Designing a minibinder against aspartate 1-decarboxylase

Our target is aspartate 1-decarboxylase, with this sequence: MNITLLKSKIHRASVTEARLDYIGSISIDEKLLQASGILEYEKVQVVNVNNGARFETYTIATQEEGVVCLNGAAARLAEVGDKVIIMSYADFNEEEAKTFKPKVVFVDENNTATKITNYEKHGAIF

The minibinder starts from this sequence: GNLERVRAAFRRVFEIFMEYGEDDERLERVFERIAEAFRRYLDGEEPEENRRRVMEAGREMEALFAEEDESVAEEFRRALERLDEEMRRQ

A model of the two together, with the target as the first chain:
């Protein structure tokens, strides 16, 4: 039996751009993708902390530092400056799931990674 | 560089999938297989085998498009052939 668990998370990144005129996706600074282990073209769930919107989309890597850009219809779900949580999930067998710890990346206001950790405290922040 | 041309060719494959197939569960499953194989190819993991996996799953997607719209299938086939050409030059 496979269990779906959070694989990786970029926590409270700032939306830097919103573009309606491109295919639905989220463009993310490649350094953040590398830090989080989220791959280009991976399906991610995005939650907008400012307005509660929740959606899924595919990632695109960009070399522009600090960029987090919502493209296509997703651009209507955020404004520049909103904070988003970007989450990747994976399927694990039960043995793997017992010991797996997600990678969580925290960022500053410039979307630079400030802390990378392999756990998340449940229910600690409201 | 040559990897940038490969990535651009794959971007076109992604664009067609998102334009015409993002709301179809079968097309989404096939795209995710294409993307996984492509990522492994870029990482240098068995590049010839993963190129073949990209192409095999890509032909499945082309066939699914052809069930609904032959012109979309032709557009996708051209994008897929361009991707194969660039991957082979790597």

Every structure and binding outcome here comes from a model, and none has been measured.

We begin with two binder mutations, F to Y at position 31 and E to R at position 75. They are predicted to render the binder far less potent than the starting design, which remains our baseline. F31, on helix 2, rests against target Y58, while E75 has no lasting target contact. The variant cannot be placed reliably on the target. Perhaps the added hydroxyl fits poorly, but we cannot separate the two changes.

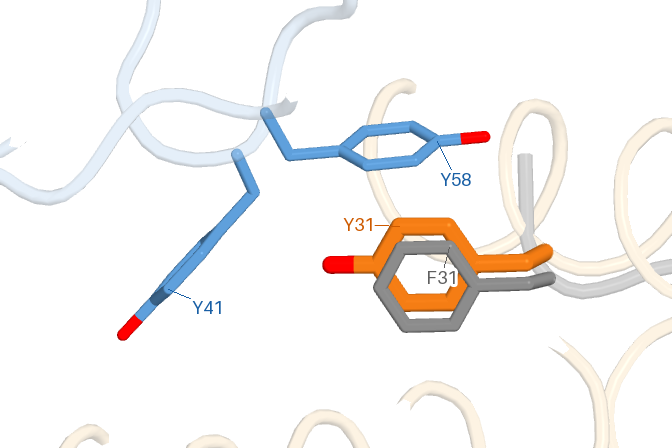
F to Y at position 31, with the old side chain gray, the new one orange, and target Y41 and Y58 blue. The close-ups each come from a single predicted structure, whose polar contacts are dashed; only those that persist from model to model count as bonds in the text.

Next come F to D at position 10 and F to R at position 17. The modelled interface is likely far worse than the baseline's. These helix 1 phenylalanines lie against target Y41 and Y58 respectively. With charges in their place, no convincing complex forms, which suggests that the target's rings need nonpolar company.

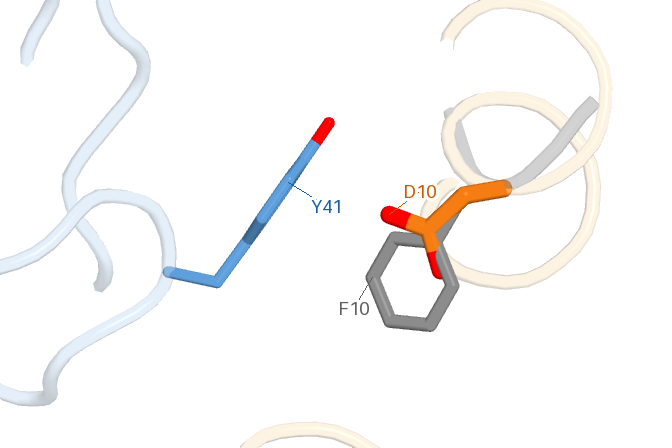
F to D at position 10 beside target Y41, with the variant overlaid on the baseline's pose.

Now take F to M at position 10 and F to Y at position 38. This binder is a stronger predicted hit and becomes the baseline. Methionine, flexible and still nonpolar, keeps the contact with target Y41. Binder Y38 reaches that same ring, which F38 does not steadily do, and binder F31 joins in. Fuller enclosure of the ring plausibly explains the gain.

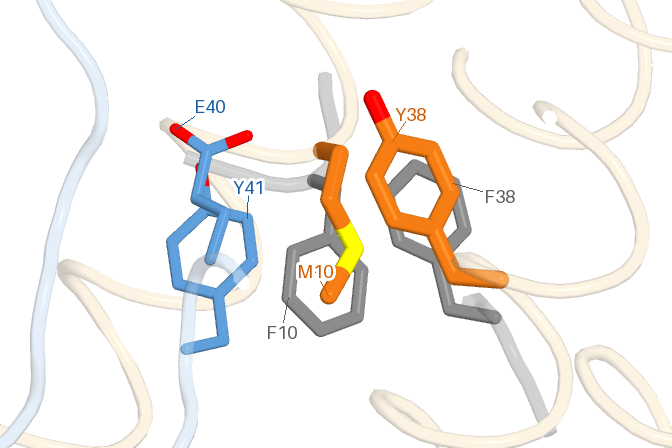
F to M at position 10 and F to Y at position 38, with target E40 and Y41.

From there we try M to G at position 10, E to G at position 28 and R to W at position 39. Expected potency falls sharply. In the baseline, these residues respectively cover target Y41, form a salt bridge with target K43 and lean on target L39. The variant has no dependable pose. Glycine removes side chains and tends to loosen helices, and either effect could matter.

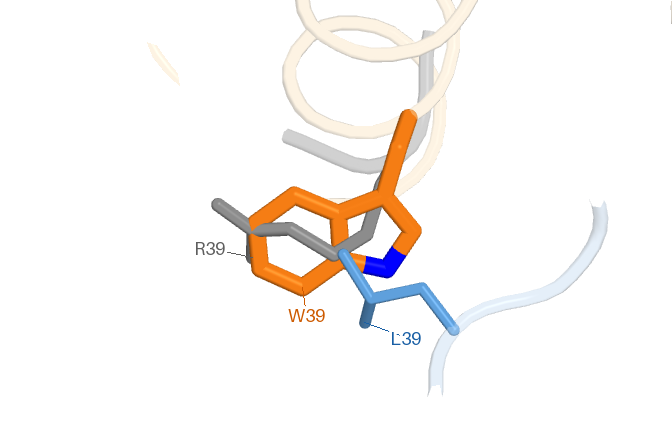
R to W at position 39, beside target L39.

Consider F to N at position 14, F to Q at position 17 and F to A at position 31. The computed interface comes out far worse than the baseline's. All three rings touch target Y58; F31 also meets target Y41, and F14 spans target S25, Y41 and I60 as well. Smaller or polar replacements probably hollow out this cluster, and the model finds no clear way to dock the binder.

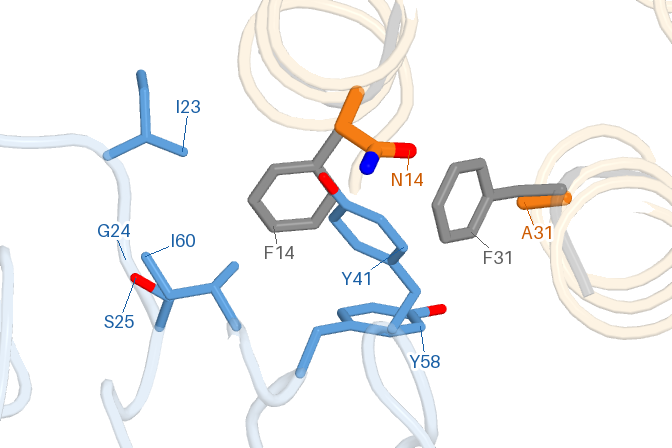
F to N at position 14 and F to A at position 31, overlaid on the baseline's pose, with target I23, G24, S25, Y41, Y58 and I60.

Our next design carries R to K at position 11, F to S at position 14 and E to D at position 19. It is a much weaker predicted hit. Baseline R11 makes a salt bridge with target E40, a hydrogen bond to target Y41 and contact with target I60, whereas E19 only grazes target I23. The variant's placement is uncertain. Lysine keeps the charge without arginine's hydrogen-bonding geometry, and serine lacks the broad ring, so both are suspects.

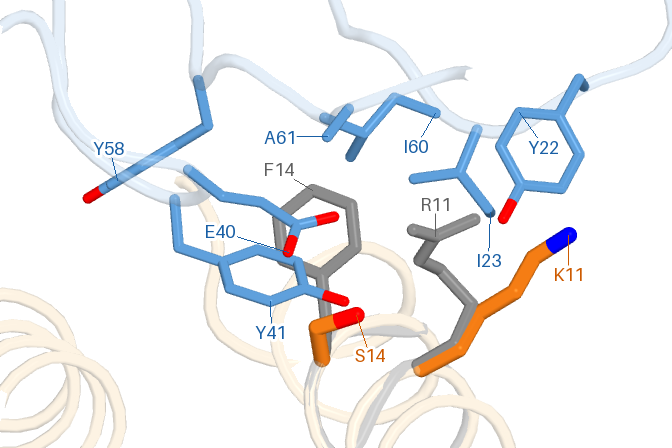
F to S at position 14 and R to K at position 11, overlaid on the baseline's pose, with target residues including E40, Y41, Y58 and I60.

Then we have R to P at position 7 and E to L at position 19. These are predicted to make the binder far less potent. Both original residues are peripheral in this baseline, with R7 brushing target Y41 and Q63, and E19 brushing target I23. Even so, a reliable pose is lost, possibly because proline distorts helix 1, which carries much of the interface.

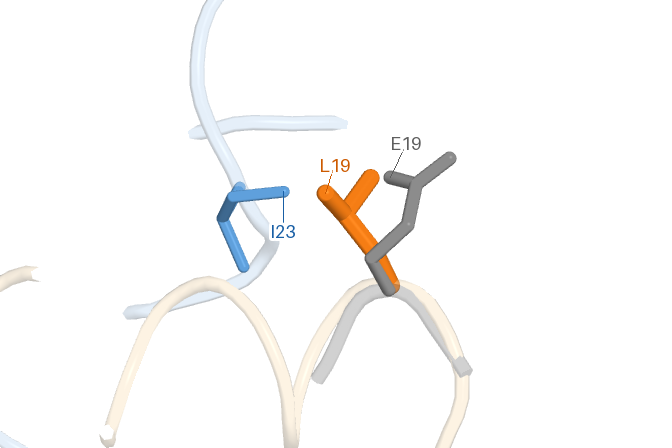
E to L at position 19 near target I23, overlaid on the baseline's pose.

Now we combine E to A at position 19, E to H at position 32 and I to M at position 34. The predicted interface is likely better than the baseline's, so all three carry forward. Position 32 gives up a salt bridge with target K43 for glancing contact with target L39 and E42, and neither A19 nor M34 steadily touches the target. Elsewhere, binder E28 gains a hydrogen bond to target Y58, and binder E36 settles against target L39. The benefit may therefore be indirect.

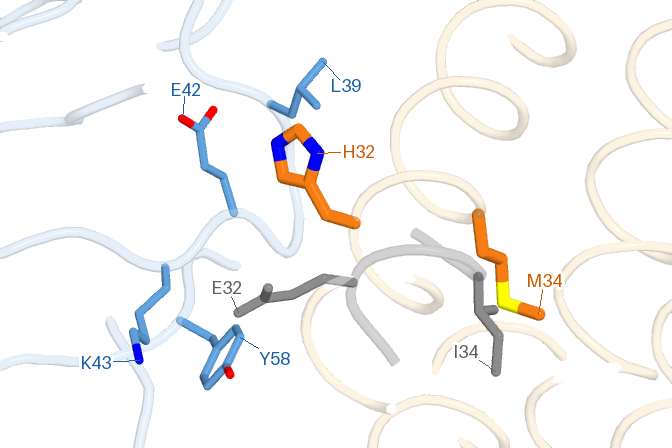
E to H at position 32 and I to M at position 34, with target L39, E42, K43 and Y58.

Take E to K at position 15, L to I at position 27 and D to A at position 43. This binder is modelled as a far weaker hit. E15 hydrogen bonds to target Y22 and lies against target I23; lysine keeps only the latter contact. Binder R11 loses target I60 and binder E36 loses target L39, although binder R39 gains a hydrogen bond to the backbone of target E40. Positions 27 and 43 make no steady contact, so the charge reversal is a likely but unproven cause.

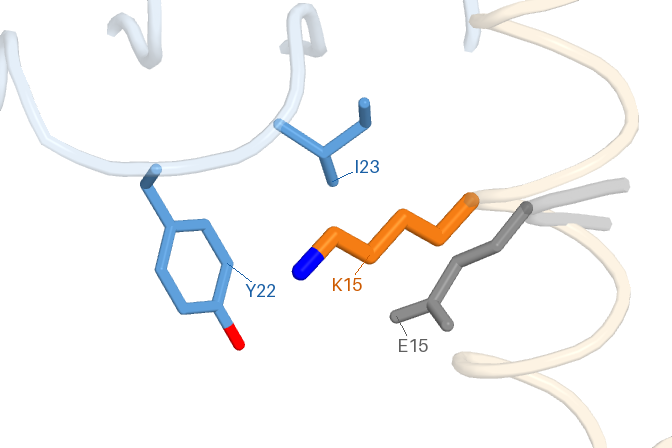
E to K at position 15, with target Y22 and I23.

In the loop between the binder's first two helices, we try E to P at position 22 and D to G at position 23. Together they raise predicted potency, giving a new baseline. Where E22 only skims target Y58, proline sits against it. Position 23 stays off the target. Rigid proline beside flexible glycine may also suit this turn.

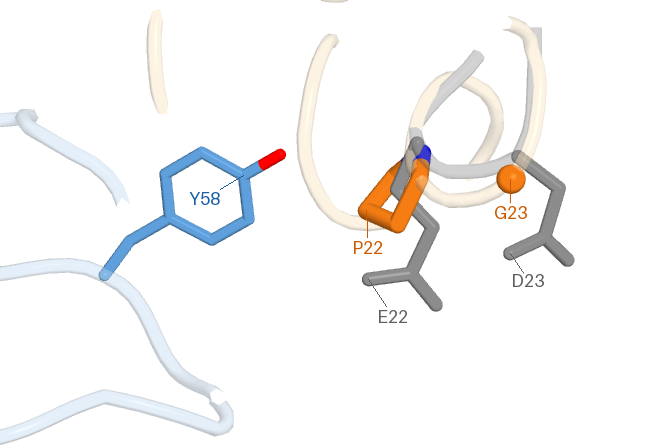
E to P at position 22 and D to G at position 23, near target Y58.

Next are R to V at position 7, F to R at position 17 and A to L at position 35. The modelled interface is likely much poorer than the baseline's. R7 is marginal, F17 covers target Y58, and A35 lightly touches target L39, E40 and Y41. As in the earlier design with arginine at 17, no trustworthy pose emerges. The charge may be unwelcome there, and leucine may also crowd the space at 35.

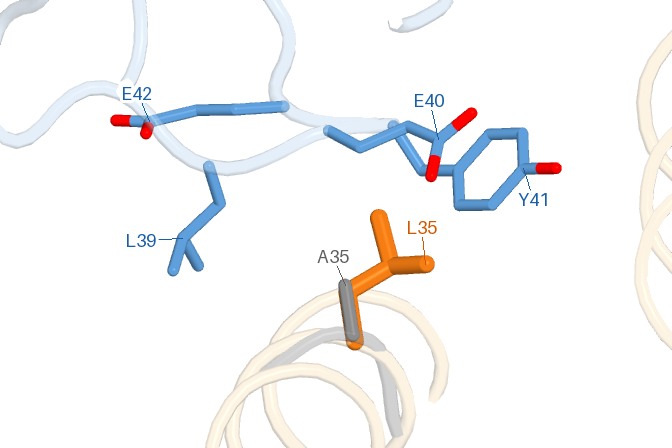
A to L at position 35, overlaid on the baseline's pose, with target L39, E40, Y41 and E42.

We turn to V to A at position 30, S to R at position 71 and R to A at position 89. The result is a stronger predicted hit, and we adopt it as the baseline. None of these positions steadily touches the target before or after, and binder P22 and E28 lose their packing and hydrogen bond, respectively, with target Y58. The contacts do not explain this gain.

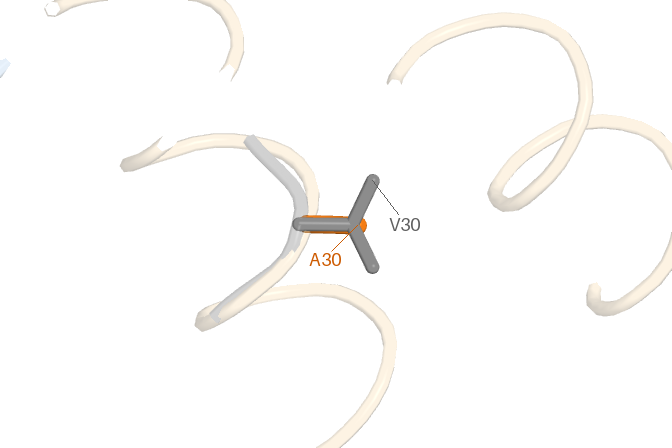
V to A at position 30, with no target residue near enough to draw.

Now come R to M at position 11, E to I at position 28 and R to M at position 39. They are expected to leave the binder far less potent. In the baseline, R11 and E28 pair with target E40 and K43, and R39 rests on target L39. Nonpolar replacements cannot make either salt bridge, which may be why the variant finds no definite position on the target.

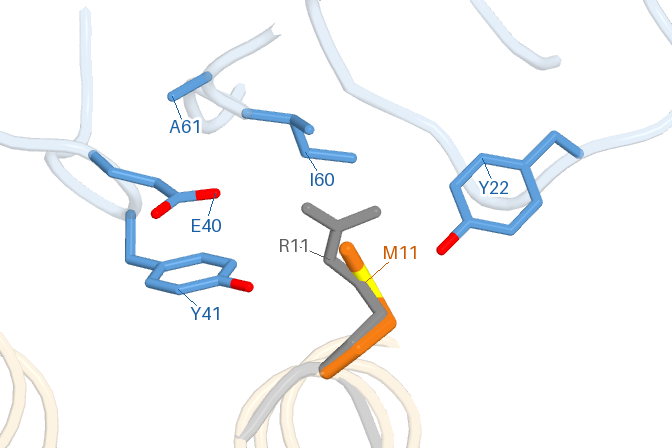
R to M at position 11, overlaid on the baseline's pose, with target Y22, E40, Y41, I60 and A61.

H to E at position 32 and Y to F at position 38 restore two starting residues. The computed interface is likely far worse than the baseline's. By now H32 lies against target E42, and Y38 against target Y41; without them the pose becomes unreliable. Since the starting design docks with both older residues, their effect seems to depend on the surrounding sequence.

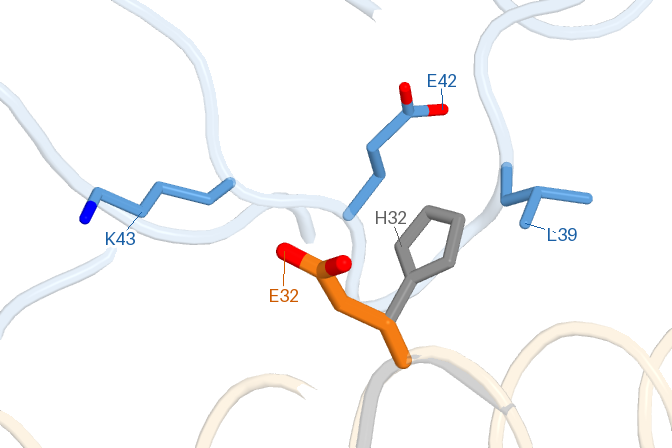
H to E at position 32, overlaid on the baseline's pose, with target L39, E42 and K43.

Consider R to I at position 11 with E to G at position 36. This is a much weaker hit in the predictions. Arginine engages target E40, Y41 and I60, while isoleucine merely brushes Y41. Glycine retains little of the contact with target L39, and binder H32 comes away from target E42. Isoleucine appears too short and too nonpolar to do arginine's job.

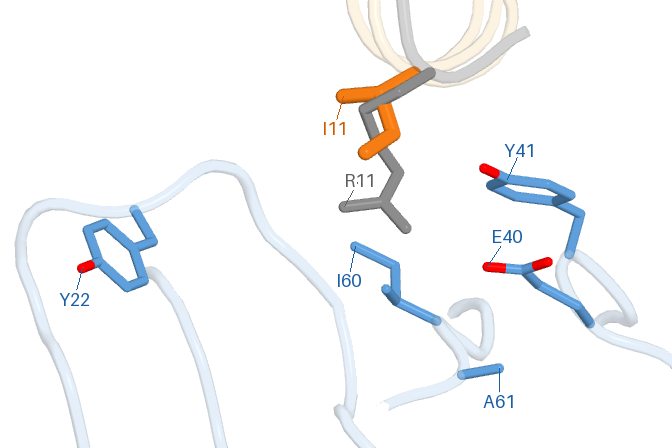
R to I at position 11, with target Y22, E40, Y41, I60 and A61.

Another design has R to W at position 11, F to Y at position 17 and R to V at position 39. Predicted potency drops steeply. Tryptophan lies against target Y22, I23 and I60, but forfeits arginine's links to target E40 and Y41. Binder Y17 keeps its contact with target Y58 and adds a hydrogen bond, and binder V39 still meets target L39. The added contacts apparently cannot repay the lost polar ones.

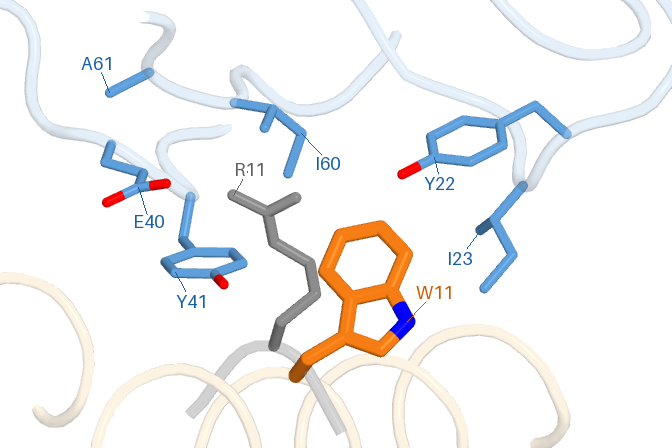
R to W at position 11, with target Y22, I23, E40, Y41, I60 and A61.

We also pair R to W at position 11 with H to R at position 32. The predicted interface is likely far worse than the baseline's. Tryptophan touches target I23 and I60, again without the salt bridge or hydrogen bond, and R32 loses histidine's contact with target E42. Every design that replaces R11 fares much worse, which points to its importance, although it is never mutated alone.

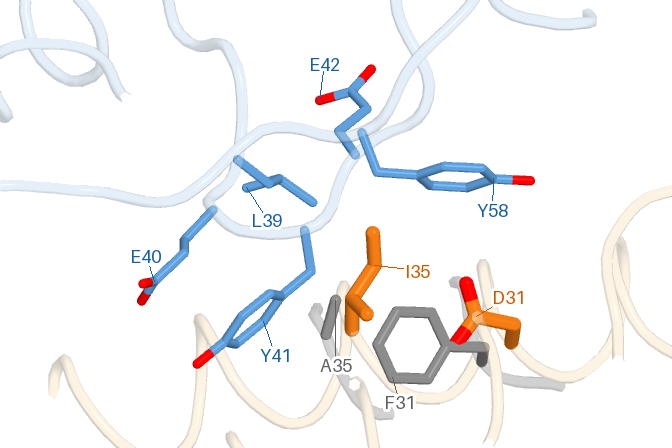
A to I at position 35 and F to D at position 31, with target L39, E40, Y41, E42 and Y58.



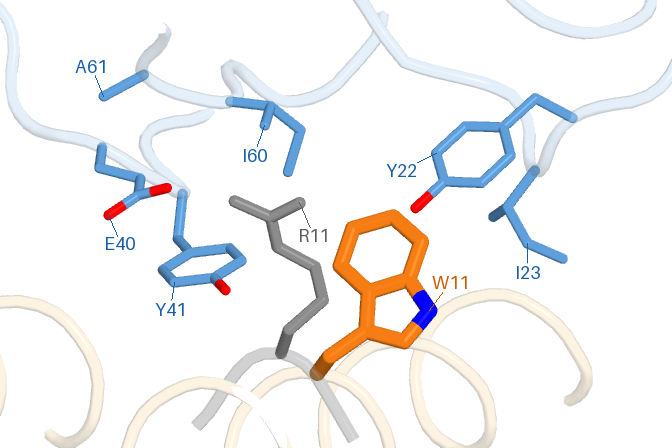
R to W at position 11, among target Y22, I23, E40, Y41, I60 and A61.

One design falls between those two tryptophan variants: M to I at position 18, F to D at position 31 and A to I at position 35. It is a far weaker predicted hit than the baseline. Binder I18 keeps its contacts with target I23 and Y58, and I35 now presses on target L39, Y41 and E42. However, D31 scarcely reaches target Y41 and Y58, and binder H32 and Y38 lose their packing, though P22 regains target Y58. Charge in the aromatic cluster or crowding at 35 could be responsible.

The best design overall is the baseline completed by the mutations at positions 30, 71 and 89. It has a confidently modelled interface and is predicted to bind far better than the start: GNLERVRAAMRRVFEIFMAYGPGDERLERAFHRMAEAYRRYLDGEEPEENRRRVMEAGREMEALFAEEDERVAEEFRRALERLDEEMRAQ

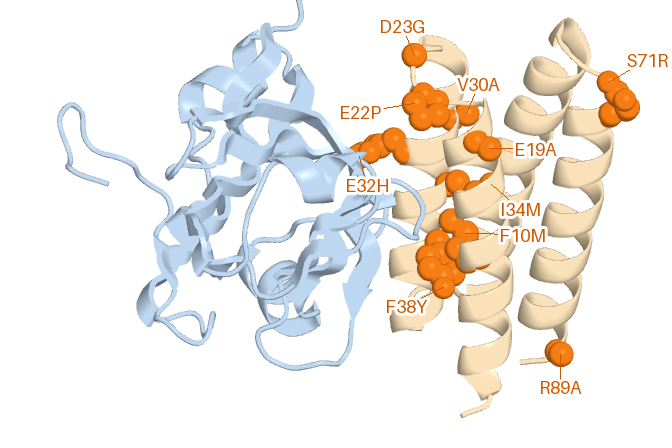
The final complex, with the target pale blue, the binder pale orange, and side chains that differ from the start as orange spheres.

So what does this target want? The predictions favor aromatic and nonpolar cover for its Y41, Y58, I60 and I23, supplied by binder M10, F14, F17, M18, F31 and Y38. Around that patch they favor specific polar partners: arginine at 11 for target E40 and Y41, glutamate at 15 for target Y22, and glutamate at 28 for target K43. At the edge, binder H32 meets target E42, while binder E36 and R39 rest on target L39. Because the mutations come in groups, individual roles remain inferences, but the predictions argue against replacing R11, reversing the charge at 15, putting charged or small residues into the aromatic cluster, and placing proline or glycine in the contact helices.